A nanobody on the surface of a Sulfurimonas copper-binding protein, mutant by mutant

The surface that this binder covers is mostly greasy, with methionines, prolines and an exposed tryptophan, and it is bordered by a loop that carries a negative charge. It belongs to a copper-binding protein from an unclassified Sulfurimonas, and the binder is a nanobody of 122 residues. Every structure and every binding outcome described here is computed; none has been measured in a laboratory.

Target sequence: MAATGTVKSIAANHESLRIFHDPIPSLKWPAMNMEFIVKDHNLTHTLEVGDKVKFEFIPGESGNMIVKIGK
Starting nanobody: QVQLVESGGGSVQAGGSLRLSCAASGSDFSLLTMGWYRQAPGKQRELVAAINIIDYTEYADFVKGRFTISRDNAKNTVYLQMNSLKPEDTAVYYCKAVGYSLTPDAERYDYWGQGTQVTVSS

Structure prediction before any mutation:
């Protein structure tokens, strides 16, 4: 799933972040501040709170996992 | 509130098939990620299969192509087709739903059914 949004927080261990994402019509999601799971810490190494990002994630039963993210 | 009612459990001989159903009510079913878990006596509850709102599926490794999860949004129902059943598949099977509040600060909600017994005899 591809989306855009603004980084609202980054967990200290870089295992998750919160993004206020723009609406995602294919999921029927409005704009929301949502937690995303990060397994590859290199994806978030250069991100800061307030960054506008383009990202891809896999929706899943155990959470929404980031697979790509960048400014 | 989401309510989940499982059905289709029962007893079969090894090699047989069963189809589990889980009817959901109380929310827009098309917005729910649905899943099946199982728990055998003395064991932890484990994921069997899940299907999200865009029909991406997840399966536990032990499924090995024997089970298929599917959903029918018109009937508010998720299914688990279980083929080539083995005695080790004997467990209580639970339906699970995951939803989000769809508010600016999104909250995740998990809902569980009461379970349906599946017994596979050799």

Residues are numbered sequentially along each chain, so the nanobody numbers do not follow an antibody scheme. In the starting model, the binder's CDR3 does much of the work. Tyr100 lies against the target's Trp29 and Met34 and hydrogen-bonds to Asn64, Leu102 sits on Pro30 and Met32, and the backbones of Pro104 and Ala106 pair with that of the target's Asn33. Lys96 and Arg108 form salt bridges with the target's Glu61. From CDR2, Ile53 and Ile54 cover Leu27, and Ile54 also reaches Met1. Each mutant below is built on the running best, which at first is this starting design.

1. The first mutant carries one mutation, Val98→Ile, in CDR3. Val98 sits beside the target's Glu61 and makes only marginal contact with it. Val98→Ile in the binder: predicted to be about on par with the running best, which stays as it was. Ile98 now rests against Glu61, while Lys96 loses some of its packing there. The larger side chain probably gains about as much contact as its neighbor gives up.

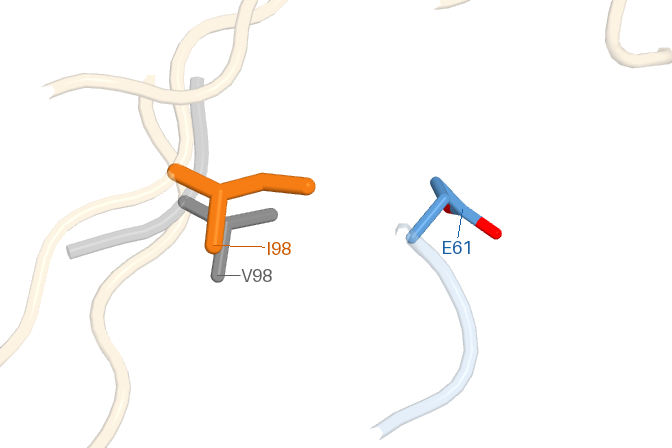
Val98→Ile beside the target's Glu61, with the old side chain in gray, the new one in orange and the target in blue. Each close-up shows one of several predicted models, with close polar atoms joined by dashes; a bond that most other predictions lack is treated as absent in the text.

2. This mutant pairs Glu58→Asp in CDR2 with Lys96→Gln in CDR3. The Glu58 side chain hydrogen-bonds to the backbone of the target's Glu61, and Lys96 packs against Glu61 and forms a salt bridge with it. The pair is expected to lower affinity for the target, and neither mutation is kept. The model offers no reliable placement for this mutant, so there are no new contacts to read. Glutamine carries no charge and cannot replace the salt bridge, which may be part of the cost, though the two changes are not separated.

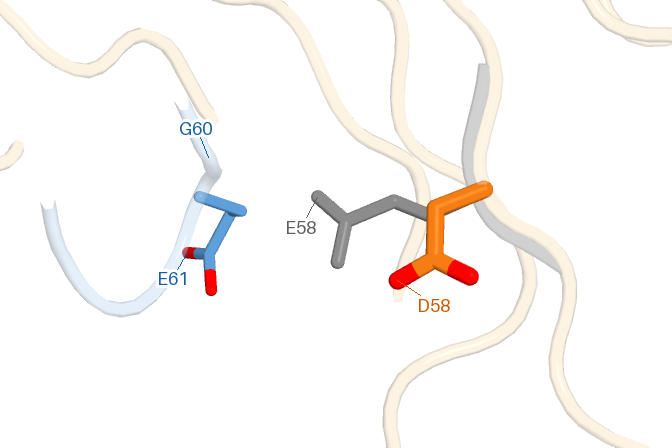
Glu58→Asp near the target's Gly60 and Glu61, with the mutant laid onto the earlier design's pose.

3. Four CDR3 mutations come together here: Lys96→Arg, Leu102→Ala, Thr103→Asp and Arg108→Val. Lys96 and Arg108 both form salt bridges with the target's Glu61, Leu102 packs on Pro30 and Met32, and Thr103 lies at the edge of Met32. Following these changes, the binder is predicted to bind the target more weakly, and the running best is unchanged. Again the pose cannot be trusted in detail. Alanine offers much less greasy surface than leucine and valine has no charge, so both may contribute, but nothing here assigns the blame.

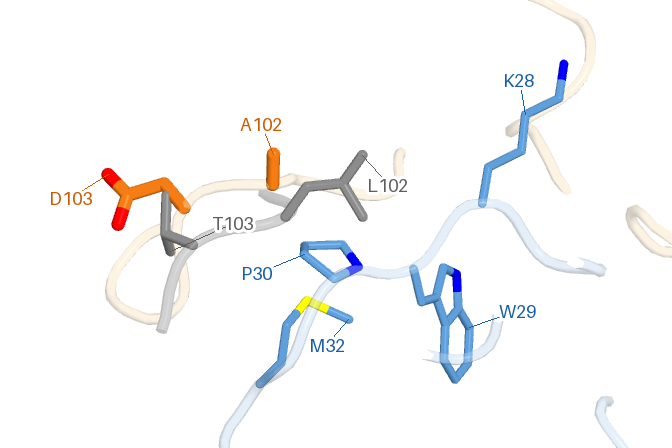
Leu102→Ala and Thr103→Asp near the target's Lys28, Trp29, Pro30 and Met32, with the mutant laid onto the earlier design's pose.

4. Leu32→Pro in CDR1 is combined with Val98→Ile, the mutation seen in the first mutant. Leu32 has no lasting contact with the target, and Val98 only grazes Glu61. Leu32→Pro with Val98→Ile in the binder: likely a better binder than the running best, by prediction, so both are carried forward. Pro32 packs on the target's Trp29 and Pro59, Ile98 settles on Glu61, and Thr33 reaches Gly60, while Leu31 lets go of Lys28. Since Val98→Ile alone made little difference, the gain probably depends on Pro32, whose compact nonpolar ring suits a tryptophan and a proline.

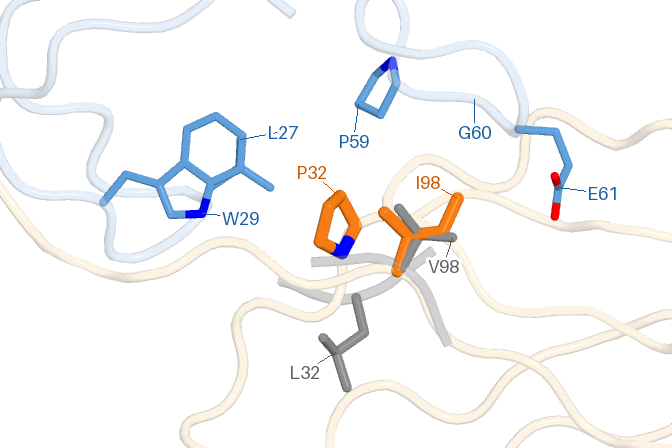
Leu32→Pro and Val98→Ile near the target's Leu27, Trp29, Pro59, Gly60 and Glu61, with the old binder laid onto the new pose.

5. Two CDR3 mutations follow, Ala106→Trp and Arg108→Asn. Ala106 packs on the target's Met32 and Met34 and pairs backbone to backbone with Asn33, while the Arg108 side chain hydrogen-bonds to the backbone of Glu61. Together they are expected to lower affinity for the target, and the running best stands. The binder shifts on the surface. Trp106 and Asn108 make only slight contacts, Pro32 leaves Pro59, and Phe29 moves onto Pro30 and Met32. Tryptophan is probably too large for the space that alanine fills, although Arg108→Asn changes at the same time.

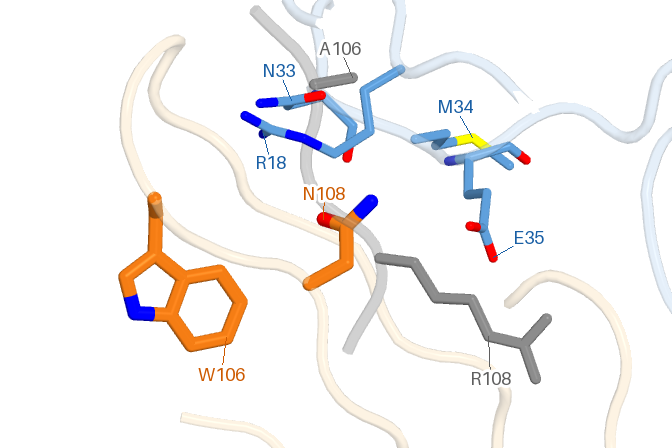
Ala106→Trp and Arg108→Asn near the target's Arg18, Asn33, Met34 and Glu35, with the old binder laid onto the new pose.

6. This mutant has four mutations: Phe29→Trp in CDR1, and Ile98→Asp, Ala106→Asn and Arg108→His in CDR3. Phe29 has no steady contact with the target, Ile98 packs on Glu61, Ala106 lies on Met32 and Met34, and Arg108 hydrogen-bonds to the backbone of Glu61. Following this set, the binder is predicted to bind the target far more weakly, and none of it is kept. No dependable pose results. Asp98 would put a negative charge near the target's negative Glu61, a plausible part of the loss, but the four effects cannot be told apart.

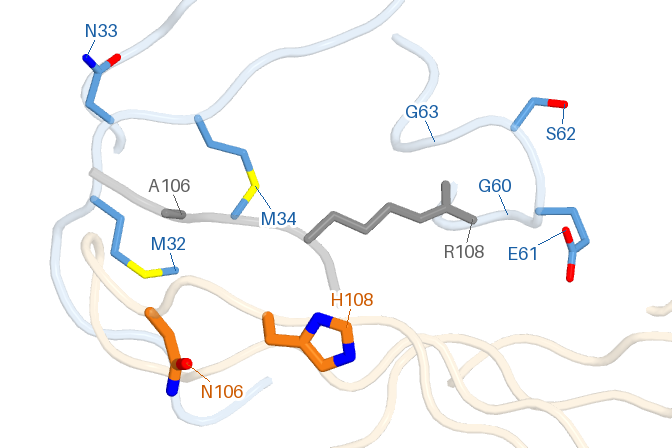
Ala106→Asn and Arg108→His near the target's Met32, Asn33, Met34 and the loop from Gly60 to Gly63, with the mutant laid onto the earlier design's pose.

7. A single mutation, Thr103→Ser, trims one methyl group in CDR3. Thr103 makes only marginal contact with the target's Met32. Thr103→Ser in the binder: likely on par with the running best, according to the model, so the running best keeps its threonine. Ser103 has the same slight contact with Met32. A small change at the rim of the interface would be expected to matter little.

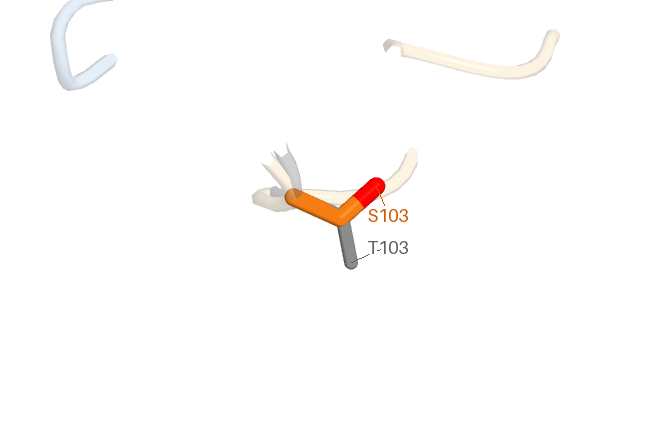
Thr103→Ser in CDR3, where no target residue is close enough to be drawn.

8. Thr33→Val is the only mutation here, in CDR1. Thr33 packs on the target's Gly60. The mutation is expected to raise affinity for the target, and it is carried forward. Val33 touches Pro59 as well as Gly60, and the Glu58 side chain again hydrogen-bonds to the backbone of Glu61, although Ala106 loses its contact with Met34. The likely reason is that valine is wholly nonpolar and so goes well with the proline.

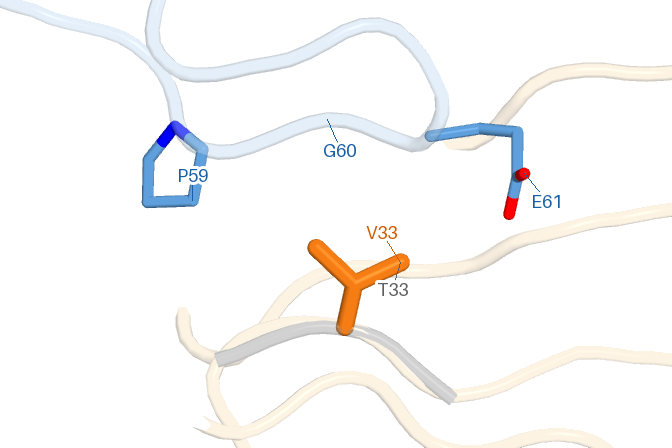
Thr33→Val near the target's Pro59, Gly60 and Glu61.

9. Asn52→Ser in CDR2 is paired with Asp105→Ser in CDR3. The Asn52 side chain packs on the target's Pro59 and hydrogen-bonds to its backbone, and Asp105 hydrogen-bonds to Asn33. Following both mutations, the binder is predicted to bind the target about as strongly as before, and the running best does not change. Ser52 still packs on Pro59 but loses the hydrogen bond, Ser105 only brushes Arg18 and Asn33, and the backbone pairing of Ala106 with Asn33 disappears. The contacts alone would suggest a loss, and they do not explain why none is predicted.

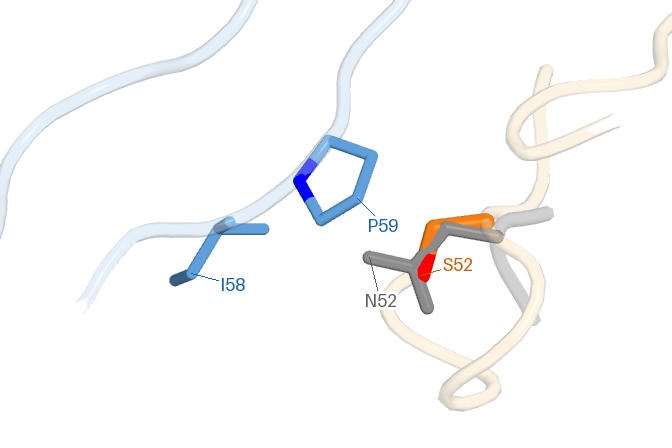
Asn52→Ser near the target's Ile58 and Pro59.

10. Four mutations arrive together: Ser30→Thr in CDR1, Asn52→Ser in CDR2, and Gly99→Ala and Pro104→Gln in CDR3. The Ser30 side chain hydrogen-bonds to the backbone of the target's Leu27, Asn52 holds Pro59, Gly99 touches nothing steadily, and Pro104 pairs through its backbone with Asn33. The set in the binder: likely a better binder than the running best, as modelled, and all four are carried forward. Thr30 now packs on Trp29 and hydrogen-bonds to it, Ser52 keeps its packing on Pro59, and Gln104 keeps the backbone pairing. The extra methyl of threonine may help it cover the tryptophan, but the gain belongs to the set.

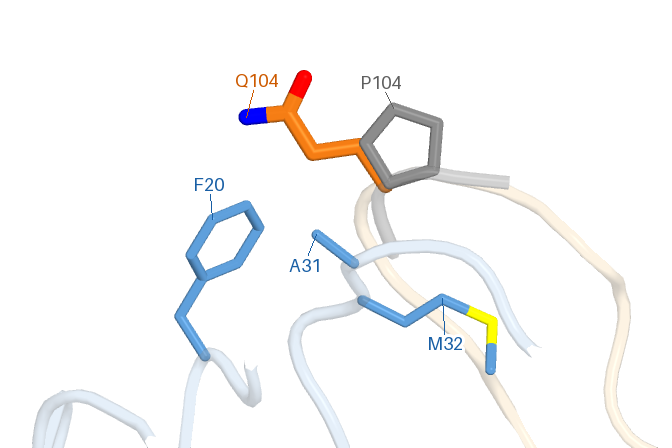
Pro104→Gln near the target's Phe20, Ala31 and Met32.

11. Ser101→Thr and Gln104→Arg both fall in CDR3. Ser101 lies at the margin of the target's Met32, and Gln104 pairs backbone to backbone with Asn33. This pair is expected to raise affinity for the target, and both mutations are carried forward. Thr101 and Arg104 keep the contacts of the residues they replace, and the one addition is Ile54 of CDR2 packing on Ile58. So small a change in contacts does not really account for the gain.

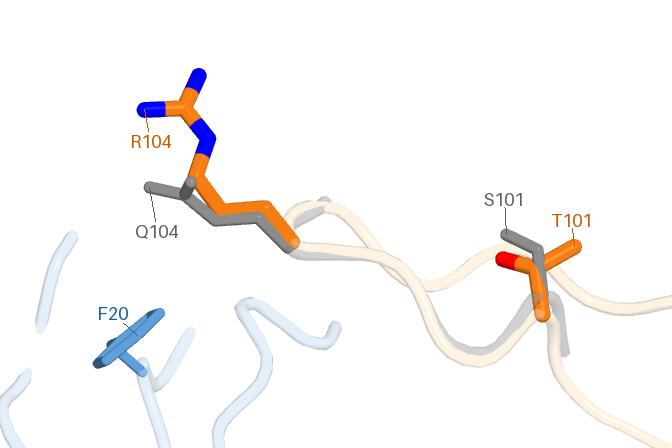
Gln104→Arg and Ser101→Thr near the target's Phe20.

12. Pro32→Thr in CDR1 is joined by Tyr100→Gln in CDR3. Pro32 packs on the target's Trp29 and Pro59, and Tyr100 lies on Trp29 and Met34 and hydrogen-bonds to Asn64. Following the two mutations, the binder is predicted to bind the target far more weakly, and the running best stands. Thr32 keeps Trp29 but loses Pro59, as does Val33, while Gln100 is modelled with the same partners as the tyrosine. The list of contacts therefore understates the loss. Glutamine has no aromatic ring to lay on this greasy patch, which may matter.

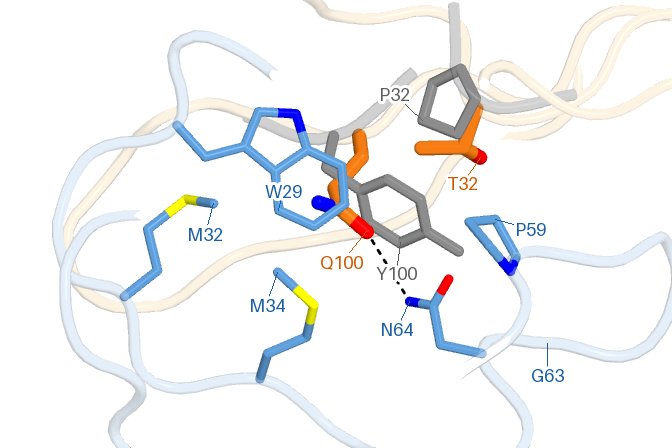
Tyr100→Gln and Pro32→Thr near the target's Trp29, Met32, Met34, Pro59, Gly63 and Asn64.

13. This mutant combines Thr30→Phe in CDR1 with Lys96→Arg in CDR3. Thr30 packs on the target's Leu27 and its side chain hydrogen-bonds to the backbone there, while Lys96 holds a salt bridge with Glu61. Thr30→Phe with Lys96→Arg in the binder: likely a far poorer binder than the running best, by prediction, and neither is kept. No trustworthy pose emerges. Phenylalanine is much larger than threonine and cannot make its hydrogen bond, one possible reason. Arginine keeps the positive charge, so charge alone does not explain the result.

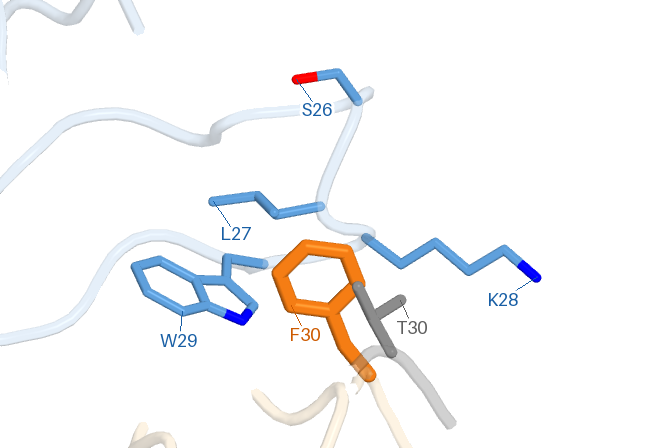
Thr30→Phe near the target's Ser26, Leu27, Lys28 and Trp29, with the mutant laid onto the earlier design's pose.

14. Tyr100→Ile and Ala106→Arg are both in CDR3. Tyr100 covers the target's Trp29 and Met34 and hydrogen-bonds to Asn64, and Ala106 packs on Met32 and pairs with the backbone of Asn33. Together they are expected to lower affinity for the target by a wide margin, and the running best is unchanged. The model does not settle on a pose. Isoleucine is greasy but has neither the ring nor the hydroxyl of tyrosine, and arginine is far bulkier than alanine; either could be at fault.

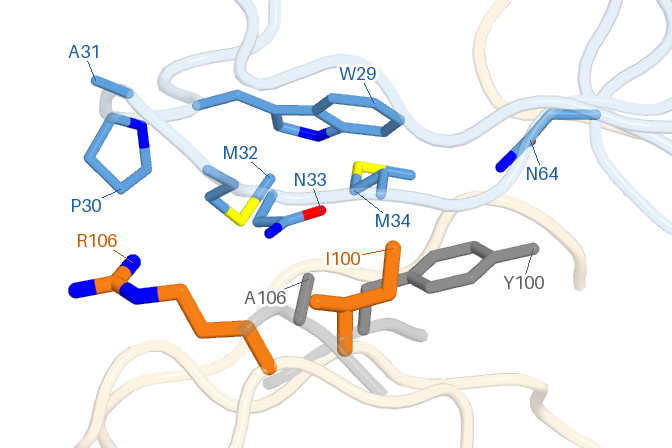
Tyr100→Ile and Ala106→Arg near the target's stretch from Trp29 to Met34 and Asn64.

15. Val33→Gln in CDR1 comes with Arg104→Leu in CDR3. Val33 packs on the target's Pro59 and Gly60, and Arg104 pairs through its backbone with Asn33. Following these mutations, the binder is predicted to bind the target more strongly, and both are carried forward. Gln33 stays on Gly60 and adds a hydrogen bond to Glu61, while Leu104 keeps the backbone pairing and packs on Phe20. A polar group near a charged residue and a greasy one on an aromatic ring are both sensible matches, but their shares are unknown.

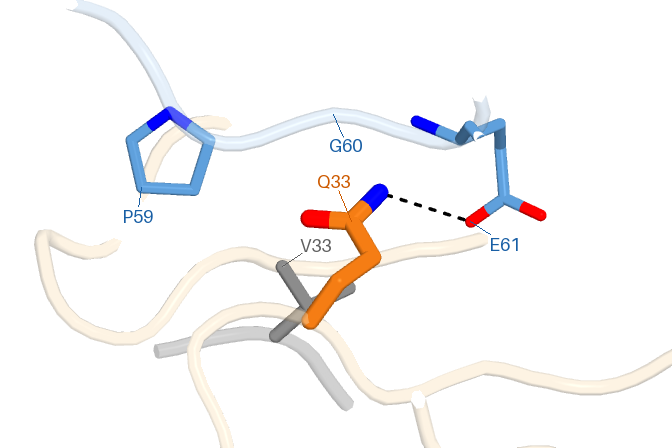
Val33→Gln near the target's Pro59, Gly60 and Glu61.

16. The same two positions change again, with Gln33→Tyr and Leu104→Val. Gln33 packs on the target's Gly60 and hydrogen-bonds to Glu61, and Leu104 packs on Phe20 while its backbone pairs with Asn33. Gln33→Tyr with Leu104→Val in the binder: computed to be about on par with the running best, which stays as it was. Tyr33 packs on Gly60 and Glu61 without the hydrogen bond, and the smaller Val104 loses Phe20 but keeps the backbone pairing. Tyrosine's broader packing may offset what is lost.

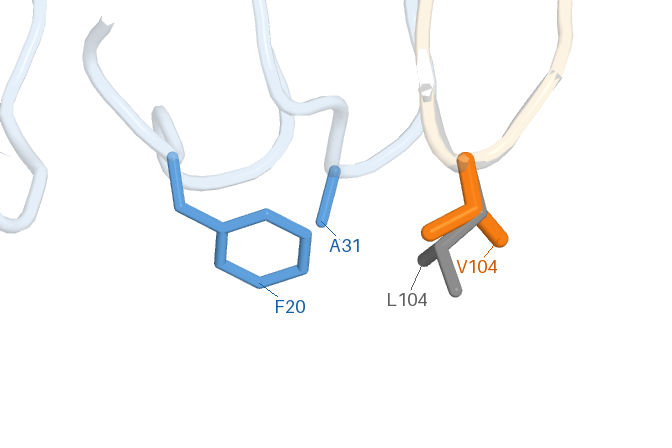
Leu104→Val near the target's Phe20 and Ala31.

17. Arg108→Thr stands alone in this mutant. In the running best, the Arg108 side chain hydrogen-bonds to the backbone of the target's Ser62, in the loop that also holds Glu61. The mutation is expected to lower affinity for the target severely, and it is not kept. The model loses its confident placement. With no partner to share the blame, the loss belongs to this position, probably because threonine is too short and has no charge.

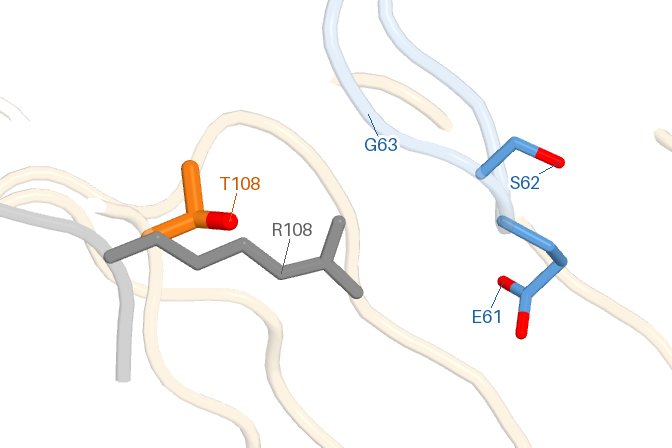
Arg108→Thr near the target's Glu61, Ser62 and Gly63, with the mutant laid onto the earlier design's pose.

18. Ser52→Ile in CDR2 is paired with Ala106→Tyr in CDR3. Ser52 packs on the target's Pro59. Ala106 packs on Met32 and Met34, pairs with the backbone of Asn33, and hydrogen-bonds through its own backbone to Arg18. Following both mutations, the binder is predicted to bind the target far more weakly, and the running best stands. No pose can be relied on. Both new side chains are much larger than the old ones and may not fit, though the pair cannot be divided.

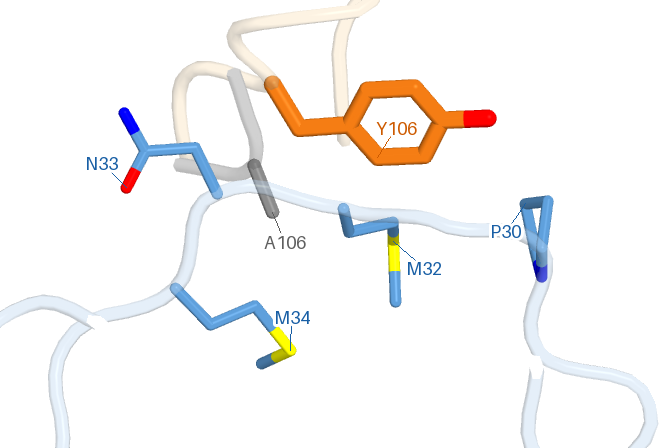
Ala106→Tyr near the target's Pro30, Met32, Asn33 and Met34.

The best design overall is therefore the one from the fifteenth mutant, predicted to bind far more strongly than the starting nanobody. It differs from the start by Ser30→Thr, Leu32→Pro, Thr33→Gln, Asn52→Ser, Val98→Ile, Gly99→Ala, Ser101→Thr and Pro104→Leu.

Final nanobody: QVQLVESGGGSVQAGGSLRLSCAASGSDFTLPQMGWYRQAPGKQRELVAAISIIDYTEYADFVKGRFTISRDNAKNTVYLQMNSLKPEDTAVYYCKAIAYTLTLDAERYDYWGQGTQVTVSS

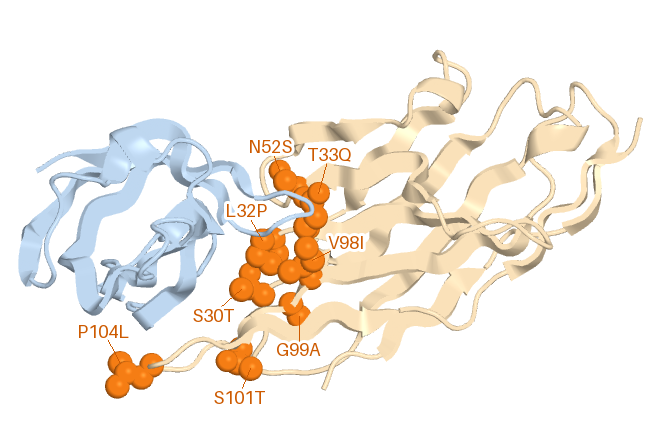
The whole final complex, with the target in pale blue, the binder in pale orange and the side chains that differ from the start as orange spheres.

What this target wants, as far as the predictions go, is a close-fitting CDR3 with CDR1 and CDR2 closing around it. Position 108 has the clearest evidence. They favor arginine there, near the Glu61 loop; threonine alone is costly, and valine, asparagine and histidine all appear in weaker mutants. Position 106 seems to need something as small as alanine against Met32 and Met34, since tryptophan, asparagine, arginine and tyrosine all sit in losing combinations. Tyrosine at 100 is favored over glutamine or isoleucine, and lysine at 96 over glutamine or even arginine, but each of those replacements came with other changes.

Along CDR1, proline at 32 suits Trp29 and Pro59. Position 30 accepts serine or threonine, while phenylalanine appears only in a losing pair. Position 33 is more forgiving: valine is predicted to improve on threonine, and glutamine and tyrosine also serve in good company. In CDR2, a small serine at 52 is acceptable beside Pro59, and isoleucine is doubtful. Position 104 tolerates varied side chains while its backbone pairs with Asn33, and leucine can add contact with Phe20. The predictions advise against bulk at 106, loss of the arginine at 108 and, more tentatively, a negative charge at 98 facing Glu61.